# A nanobody against an SH3 domain-containing protein

Our target is an SH3 domain-containing protein from Rhodocyclales.

Target sequence: MRRLSFAIALLCSMTSASALEFVSLANNAIVLDANSRLAKPQFILLKGTPVEQLVVLESWVKLREASGGIGWVERSAISATRSVIVTAPTADVRQAATPDAPVVFSVTRDLLLEPVDKPVGPWIKVRHRDGRSGFIEVRAVWGL

Starting nanobody, numbered sequentially along the chain: EVQLVESGGGLVQAGGSLRLSCVASGIGPLSDLVAWYRQPPGNERDWVATIFDGITAYADSVKGRFTVSRDNAKNTLYLQMNSLEPEDTATYYCWDSKRAIWGQGTLVTVSS

Predicted starting complex, target first:
Amino acid sequence: MRRLSFAIALLCSMTSASALEFVSLANNAIVLDANSRLAKPQFILLKGTPVEQLVVLESWVKLREASGGIGWVERSAISATRSVIVTAPTADVRQAATPDAPVVFSVTRDLLLEPVDKPVGPWIKVRHRDGRSGFIEVRAVWGL
Amino acid sequence: EVQLVESGGGLVQAGGSLRLSCVASGIGPLSDLVAWYRQPPGNERDWVATIFDGITAYADSVKGRFTVSRDNAKNTLYLQMNSLEPEDTATYYCWDSKRAIWGQGTLVTVSS
């Protein structure tokens, strides 16, 4: 009798879609424990760091970072630019998507890389800030 | 707490079949990019199969014999292994890209 309007309202409010699960920070940001400028600081993320959007509000985003940390930033701190972060202690970036390909360069934990294409099997093509590019194993990065 | 738990390993004769499962527990569903890896005794962990956004890929050594699939309602990743060979003996691990974690592993032993 009165059930339809409440269910529709709840579904509409809960169905706000995010086109991108992973985004990056537009600037260095303090991650807060609530969606308020008066909330407690928890940790800092650097510009370009990939984050997973968990909740997207008009002015705030709840995010998760590679170590599993969760908190809130202002929406203006979010960029739609994609990024990945190296989580392996070391990893090689290779000329081709095969373990036998020559290494172009090596990377270490916390380096930021630009994903160029979608993953193919266990490989993703990435570009370094200095313009070099190649294939890194997906298990060595976070942000996909 | 977020965990990946593999199960379904065991001892099987060559030519046999096993089905492995990997259940994600904790906050949120399995990521769109999930994979199976294996570590043969005394060797490095090697890629086996990936499912990403519904698209599957396989290592050459397992193509046609192994099938990766997922059940989103059960938050579970599967690996169906048919026509098993002694070379398939390994500890099998699942990997979830957005959790950036591994499971504990499940041992598969294929006897000749």

Every structure and outcome here comes from comparing computer predictions, and none is measured.

## CDR2 and CDR1

We begin with F52Y, in the binder's CDR2, where Phe52 rests against the target's Lys118 and Pro119. The substitution is predicted to strengthen binding, and this becomes the working design. Tyr52 keeps the same partners. Its ring probably still suits the proline and the lysine's carbon chain, though the contacts don't show what the hydroxyl adds.

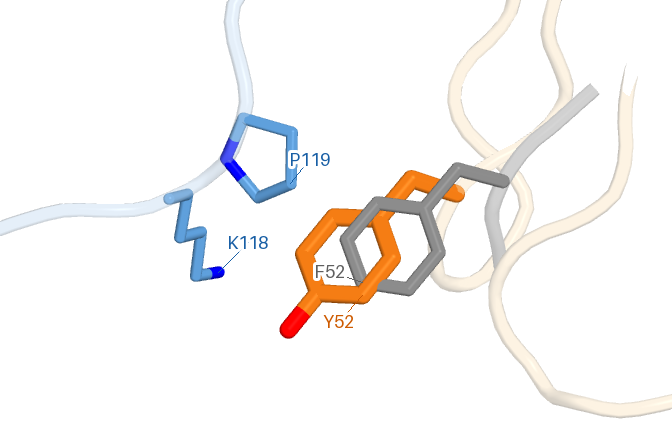
F52Y beside Lys118 and Pro119, with the old side chain gray, the new one orange and the target's residues blue. These views use one predicted model apiece and draw its polar contacts as dashes; some don't hold up in repeat predictions, and the text doesn't count them.

Over in CDR1, we have S31D. Ser31 only grazes the target's Glu21, Phe22 and Leu144. The variant is much less likely to bind, by the model, so serine stays. No reliable complex emerges, but a negative charge near Glu21 is a plausible cause.

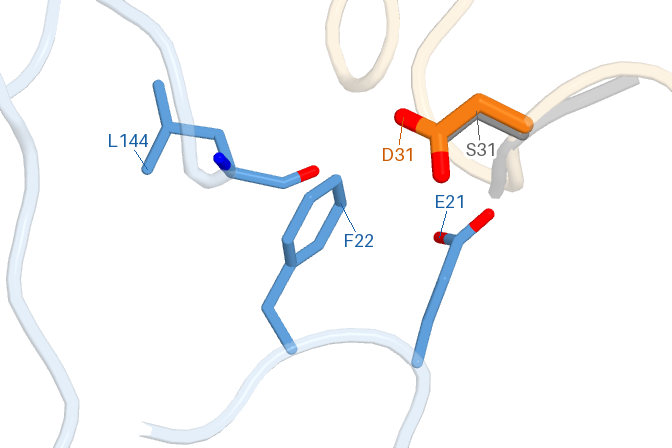
S31D laid onto the earlier pose, near the target's Glu21, Phe22 and Leu144.

The next step pairs S31P, at that same serine, with T50G in CDR2, where Thr50 brushes the target's Gly121 and Pro122. Predicted binding diminishes sharply, and we keep neither. The model cannot place this binder with confidence. Proline restricts a backbone and glycine loosens one, so either might disturb the binding surface.

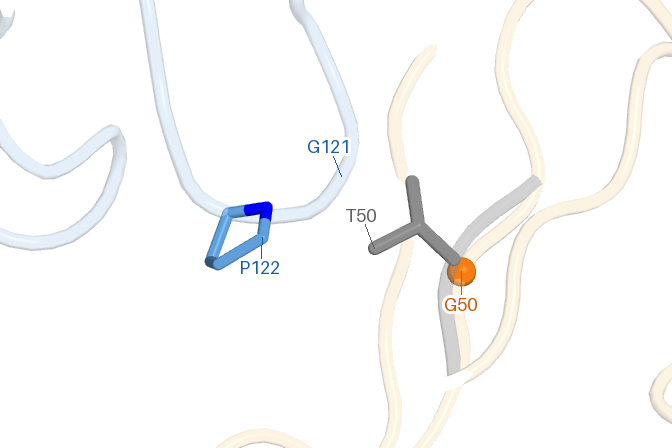
T50G laid onto the earlier pose, near the target's Gly121 and Pro122.

## CDR3 and CDR2

Now take S97G with K98N, both in CDR3. Ser97 hydrogen-bonds to the backbone of the target's Leu144. Lys98 forms salt bridges with the target's Glu21 and Glu52, lies against Phe22 and makes a backbone hydrogen bond to Trp142.

The modelled interface deteriorates, and the pair is dropped. Gly97 just skims Trp142. Asn98 retains the Trp142 bond, touches Leu20 and Phe22 and bonds to Leu144's backbone, but the salt bridges are gone. The binder's Leu33 also loses the target's Val138. Removing the positive charge probably matters, though we can't separate the substitutions.

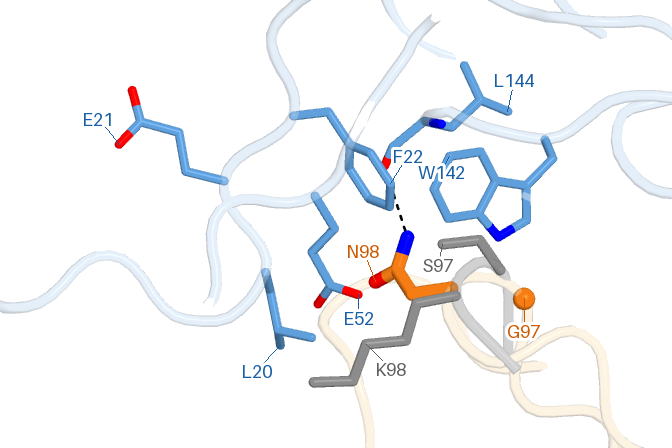
S97G and K98N among the target's Leu20, Glu21, Phe22, Glu52, Trp142 and Leu144.

S97Y changes only the serine that bonds to the target's Leu144. This is predicted to weaken binding greatly, and it is set aside. There is no dependable pose to inspect, but a large ring may simply not fit so near the target's backbone.

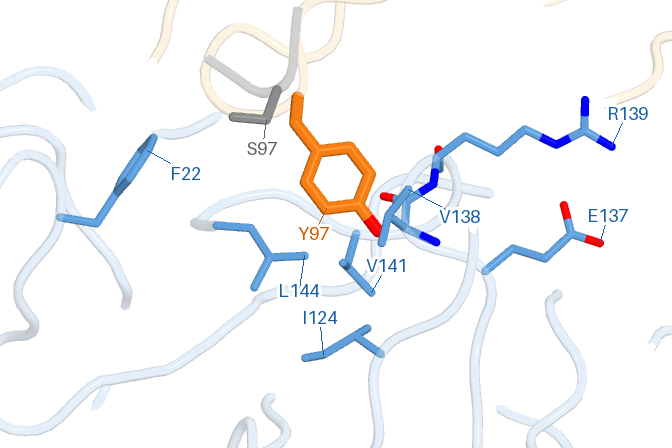
S97Y laid onto the earlier pose, with the target's Phe22, Val138, Arg139, Val141 and Leu144.

Back in CDR2, A57G removes the methyl group of Ala57, which lightly touches the target's Gly121. The model makes this variant less likely to bind, so alanine remains. Gly57 has no lasting contact with the target, suggesting that even a little surface here is useful.

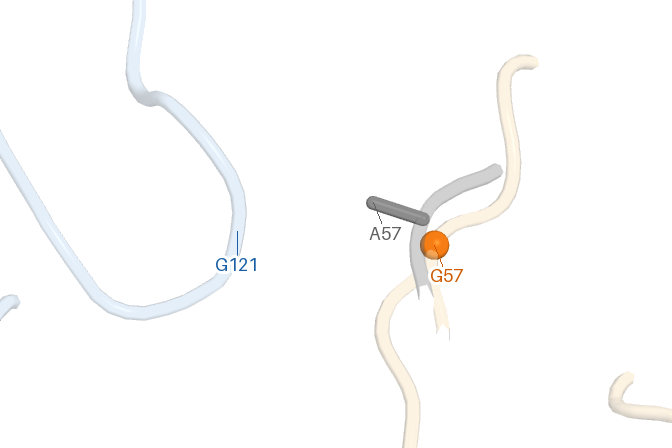
A57G near the target's Gly121.

With S97T, we add a methyl group to the serine that bonds to the target's Leu144. The modelled interface deteriorates badly, and the working design is unchanged. Threonine still has a hydroxyl, yet no trustworthy pose results. Branching next to the backbone may crowd the site or bend the loop.

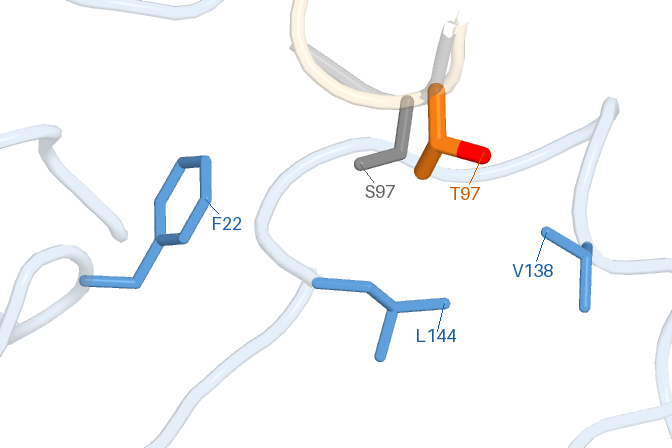
S97T beside the target's Phe22, Val138 and Leu144.

Our next step combines Y52Q and S97Q, replacing the ring on the target's Lys118 and Pro119 and the hydroxyl bonded to its Leu144. Binding is predicted to weaken severely, and both are discarded. The binder's placement becomes uncertain. Glutamine could offer too little flat surface at 52, too much length at 97, or both.

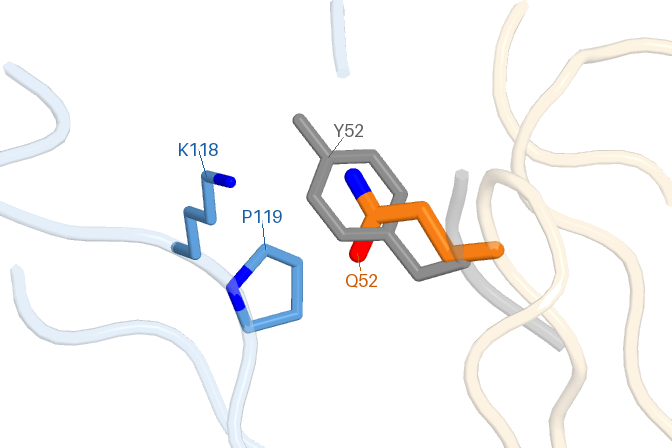
Y52Q laid onto the earlier pose, by the target's Lys118 and Pro119.

Further along CDR3 comes A100D, where Ala100 makes only glancing contact with the target's Trp142. Predicted binding falls steeply, so we keep alanine. Asp100 merely brushes the target's Thr87, and the binder's Leu33 loses Val138. A charge may be poorly tolerated beside the tryptophan ring.

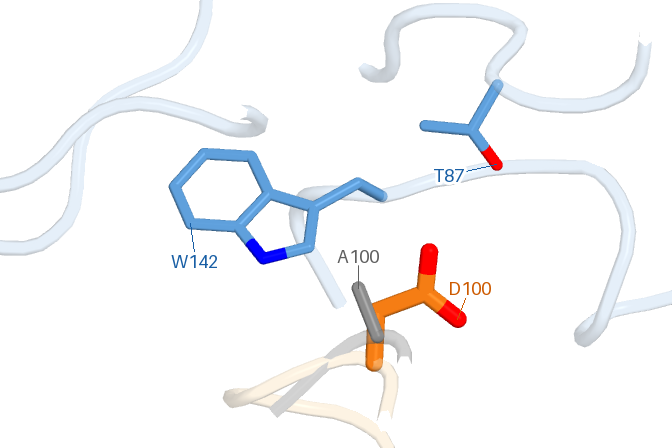
A100D with the target's Thr87 and Trp142.

## Around CDR1, CDR2 and the base of CDR3

D32E lengthens CDR1's Asp32, which sits near a like charge, the target's Glu21. The modelled interface is essentially unchanged, and we stay with aspartate. Glu32 makes no consistent contact, so moving this charge away apparently gains little.

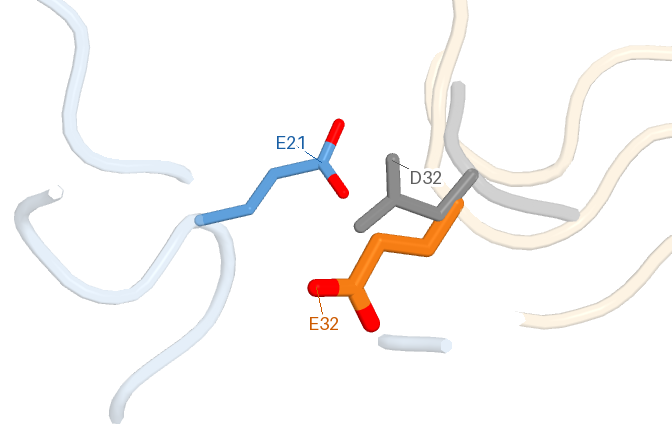
D32E near the target's Glu21.

In CDR2, D53L replaces an aspartate at the fringe of the target's Lys118. By the model, the variant is far less likely to bind, and it goes no further. No convincing pose is found. Asp53 may offer a loose attraction to the lysine or help shape its own loop, since its slight contact hardly explains the loss.

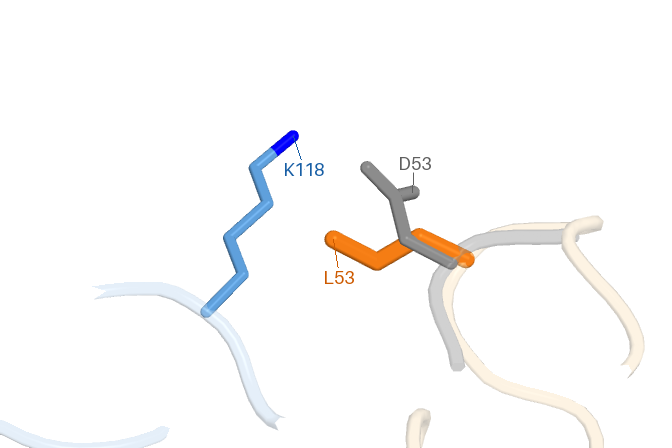
D53L laid onto the earlier pose, near the target's Lys118.

S31N returns us to the serine skirting the target's Glu21, Phe22 and Leu144. It is predicted to diminish binding, and Ser31 stays. Asn31 does gain a hydrogen bond to Leu144's backbone, and the binder's Asp32 is no longer close to Glu21. Both sound helpful, so the contacts don't explain this result. With aspartate also faring poorly, the position may prefer something small.

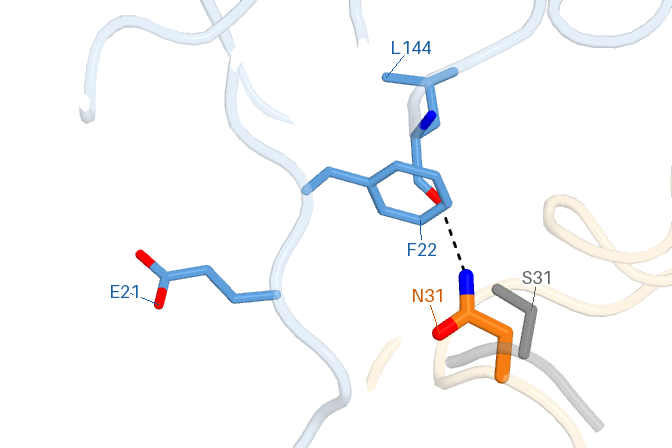
S31N beside the target's Glu21, Phe22 and Leu144.

Now consider D32N with W95I. Asp32 lies near the target's Glu21, while Trp95, at the base of CDR3, presses against Val138 and Arg139. The modelled interface deteriorates sharply, and neither is retained. The model settles on no clear pose. Losing tryptophan's broad face could well outweigh any relief of charge repulsion, but that remains an inference.

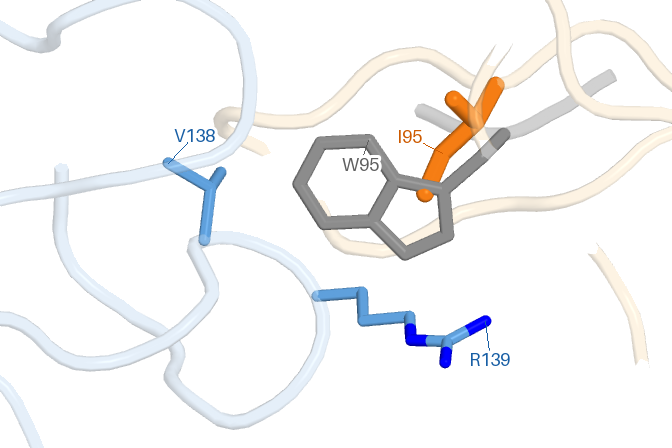
W95I beside the target's Val138 and Arg139.

## The CDR2 flank and the CDR3 loop

A57Y puts a ring where alanine just reaches the target's Gly121. This is predicted to boost binding greatly, and it joins Tyr52 in the working design. Tyr57 lies against both Val120 and Gly121. A target glycine leaves its backbone exposed, offering a surface that a flat ring can plausibly cover. That fits the trend here: glycine fares worse than alanine, and tyrosine much better.

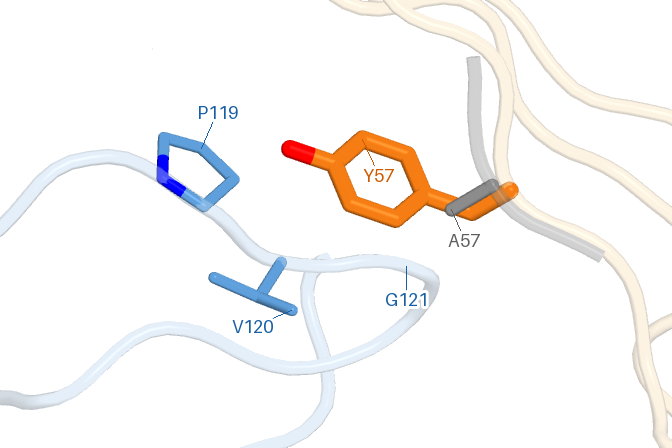
A57Y with the target's Pro119, Val120 and Gly121.

The following step makes I27E and S97I. In CDR1, Ile27 leans on the target's Arg64, while Ser97 holds its bond to Leu144. The pair is predicted to weaken binding markedly, and is left behind.

Glu27 finds no stable partner, despite the arginine, and Ile97 only grazes Val138 and Leu144. The binder's Lys98 and Arg99 pick up contacts with Leu144 and Leu20, respectively. But Lys98 loses its Glu52 salt bridge and Trp142 bond, and Leu33 loses Val138. The new packing seems a poor trade, though either substitution could be responsible.

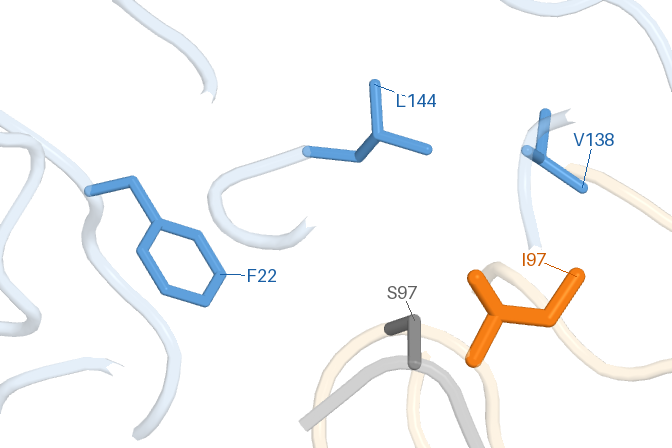
S97I among the target's Phe22, Val138 and Leu144.

Next come T50S and S97N. In the working design, Thr50 sits against the target's Gly121, and Ser97 still bonds to Leu144. The modelled interface improves, and we carry both forward.

Ser50 now only brushes Gly121, and the binder's Leu33 gives up a contact with Pro119. Asn97, however, hydrogen-bonds to the backbones of Val141, Gly143 and Leu144, and nestles against Leu144. A short amide can both donate and accept hydrogen bonds, which suits exposed backbone. It is the likelier source of the gain, although neither substitution is tested alone.

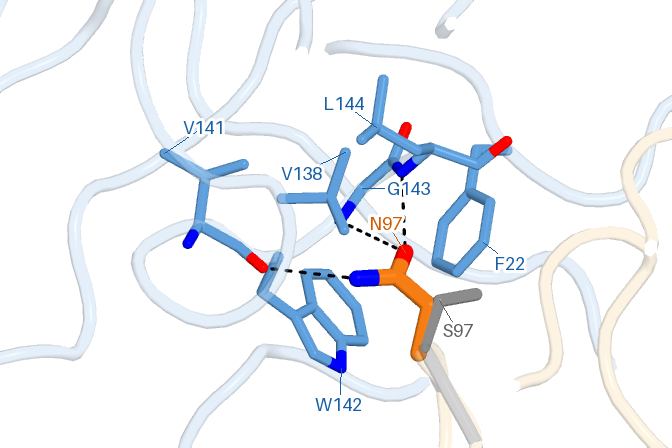
S97N with the target's Phe22, Val138, Val141, Trp142, Gly143 and Leu144.

N97E exchanges that amide, bonded to the target's Val141, Gly143 and Leu144, for a longer, charged side chain. Predicted binding weakens drastically, so asparagine stays. The pose shifts and Glu97 holds no persistent contact. The binder's Lys98 loses its Glu21 salt bridge, and Leu33 loses Val138. Glutamate cannot normally donate hydrogen bonds, and backbone carbonyls would probably disfavor its charge.

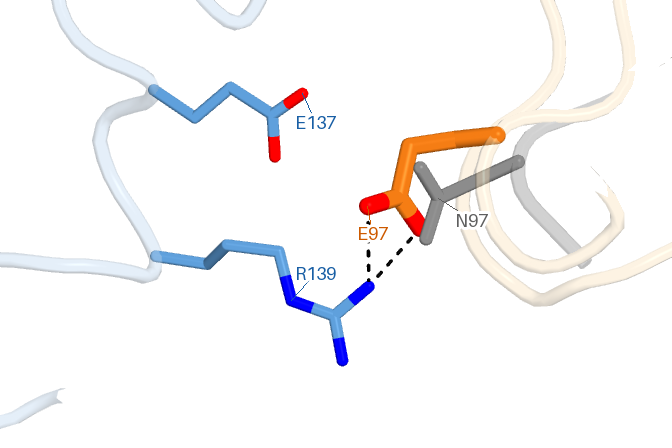
N97E with the old binder laid onto the new pose, near the target's Glu137 and Arg139.

In CDR2, Y52R replaces the ring resting on the target's Lys118 and Pro119. The model finds this variant much less likely to bind, and Tyr52 remains. No credible pose emerges. Arginine probably sacrifices ring packing while bringing a positive charge toward the lysine.

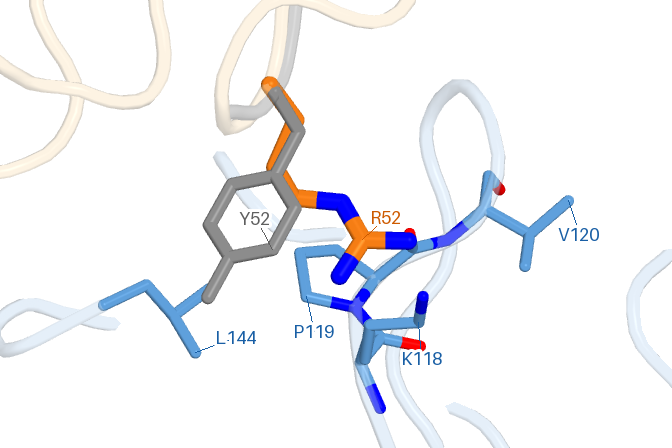
Y52R laid onto the earlier pose, near the target's Lys118, Pro119, Val120 and Leu144.

## What the target wants

The best design overall carries T50S, F52Y, A57Y and S97N. It is predicted to bind much more strongly than the starting nanobody, and its interface is modelled with confidence.

Final sequence: EVQLVESGGGLVQAGGSLRLSCVASGIGPLSDLVAWYRQPPGNERDWVASIYDGITYYADSVKGRFTVSRDNAKNTLYLQMNSLEPEDTATYYCWDNKRAIWGQGTLVTVSS

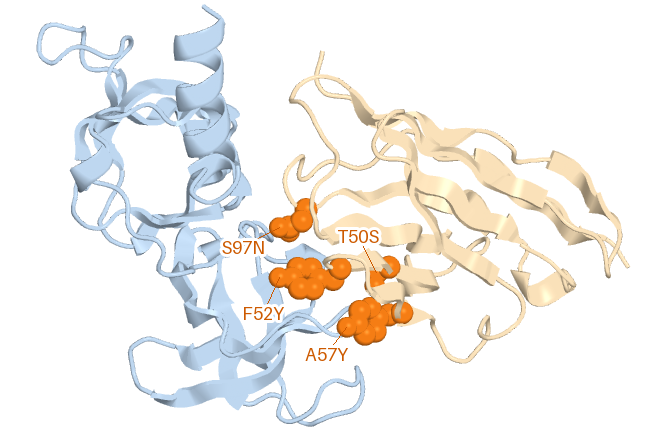
The final complex, with the target pale blue, the binder pale orange and the side chains that differ from the start as orange spheres.

Along the target's loop from Lys118 to Pro122, the predictions favor aromatic rings: the binder's Tyr52 on Lys118 and Pro119, and Tyr57 on Val120 and Gly121. Framework Trp47, never varied, covers Gly121 and Pro122.

At the target's Val141, Gly143 and Leu144, they favor a compact, neutral hydrogen-bonding side chain at binder position 97, with asparagine in the best design. Next door, they support keeping Lys98, whose positive charge meets the target's Glu21 and Glu52.

Around the target's Val138 and Arg139, the model places the binder's Leu33, Tyr37, Trp95 and Trp102, with a backbone bond from Arg45, while Ile27 rests on the target's Arg64. None of these is changed alone, so the case for keeping them rests mainly on their contacts.

The predictions disfavor bulk or branching at binder position 97, aspartate at 31 or 100, glutamate at 97, arginine at 52, leucine at 53 and glycine at 57. Even the lightly touching Ser31, Asp53 and Ala100 appear worth preserving.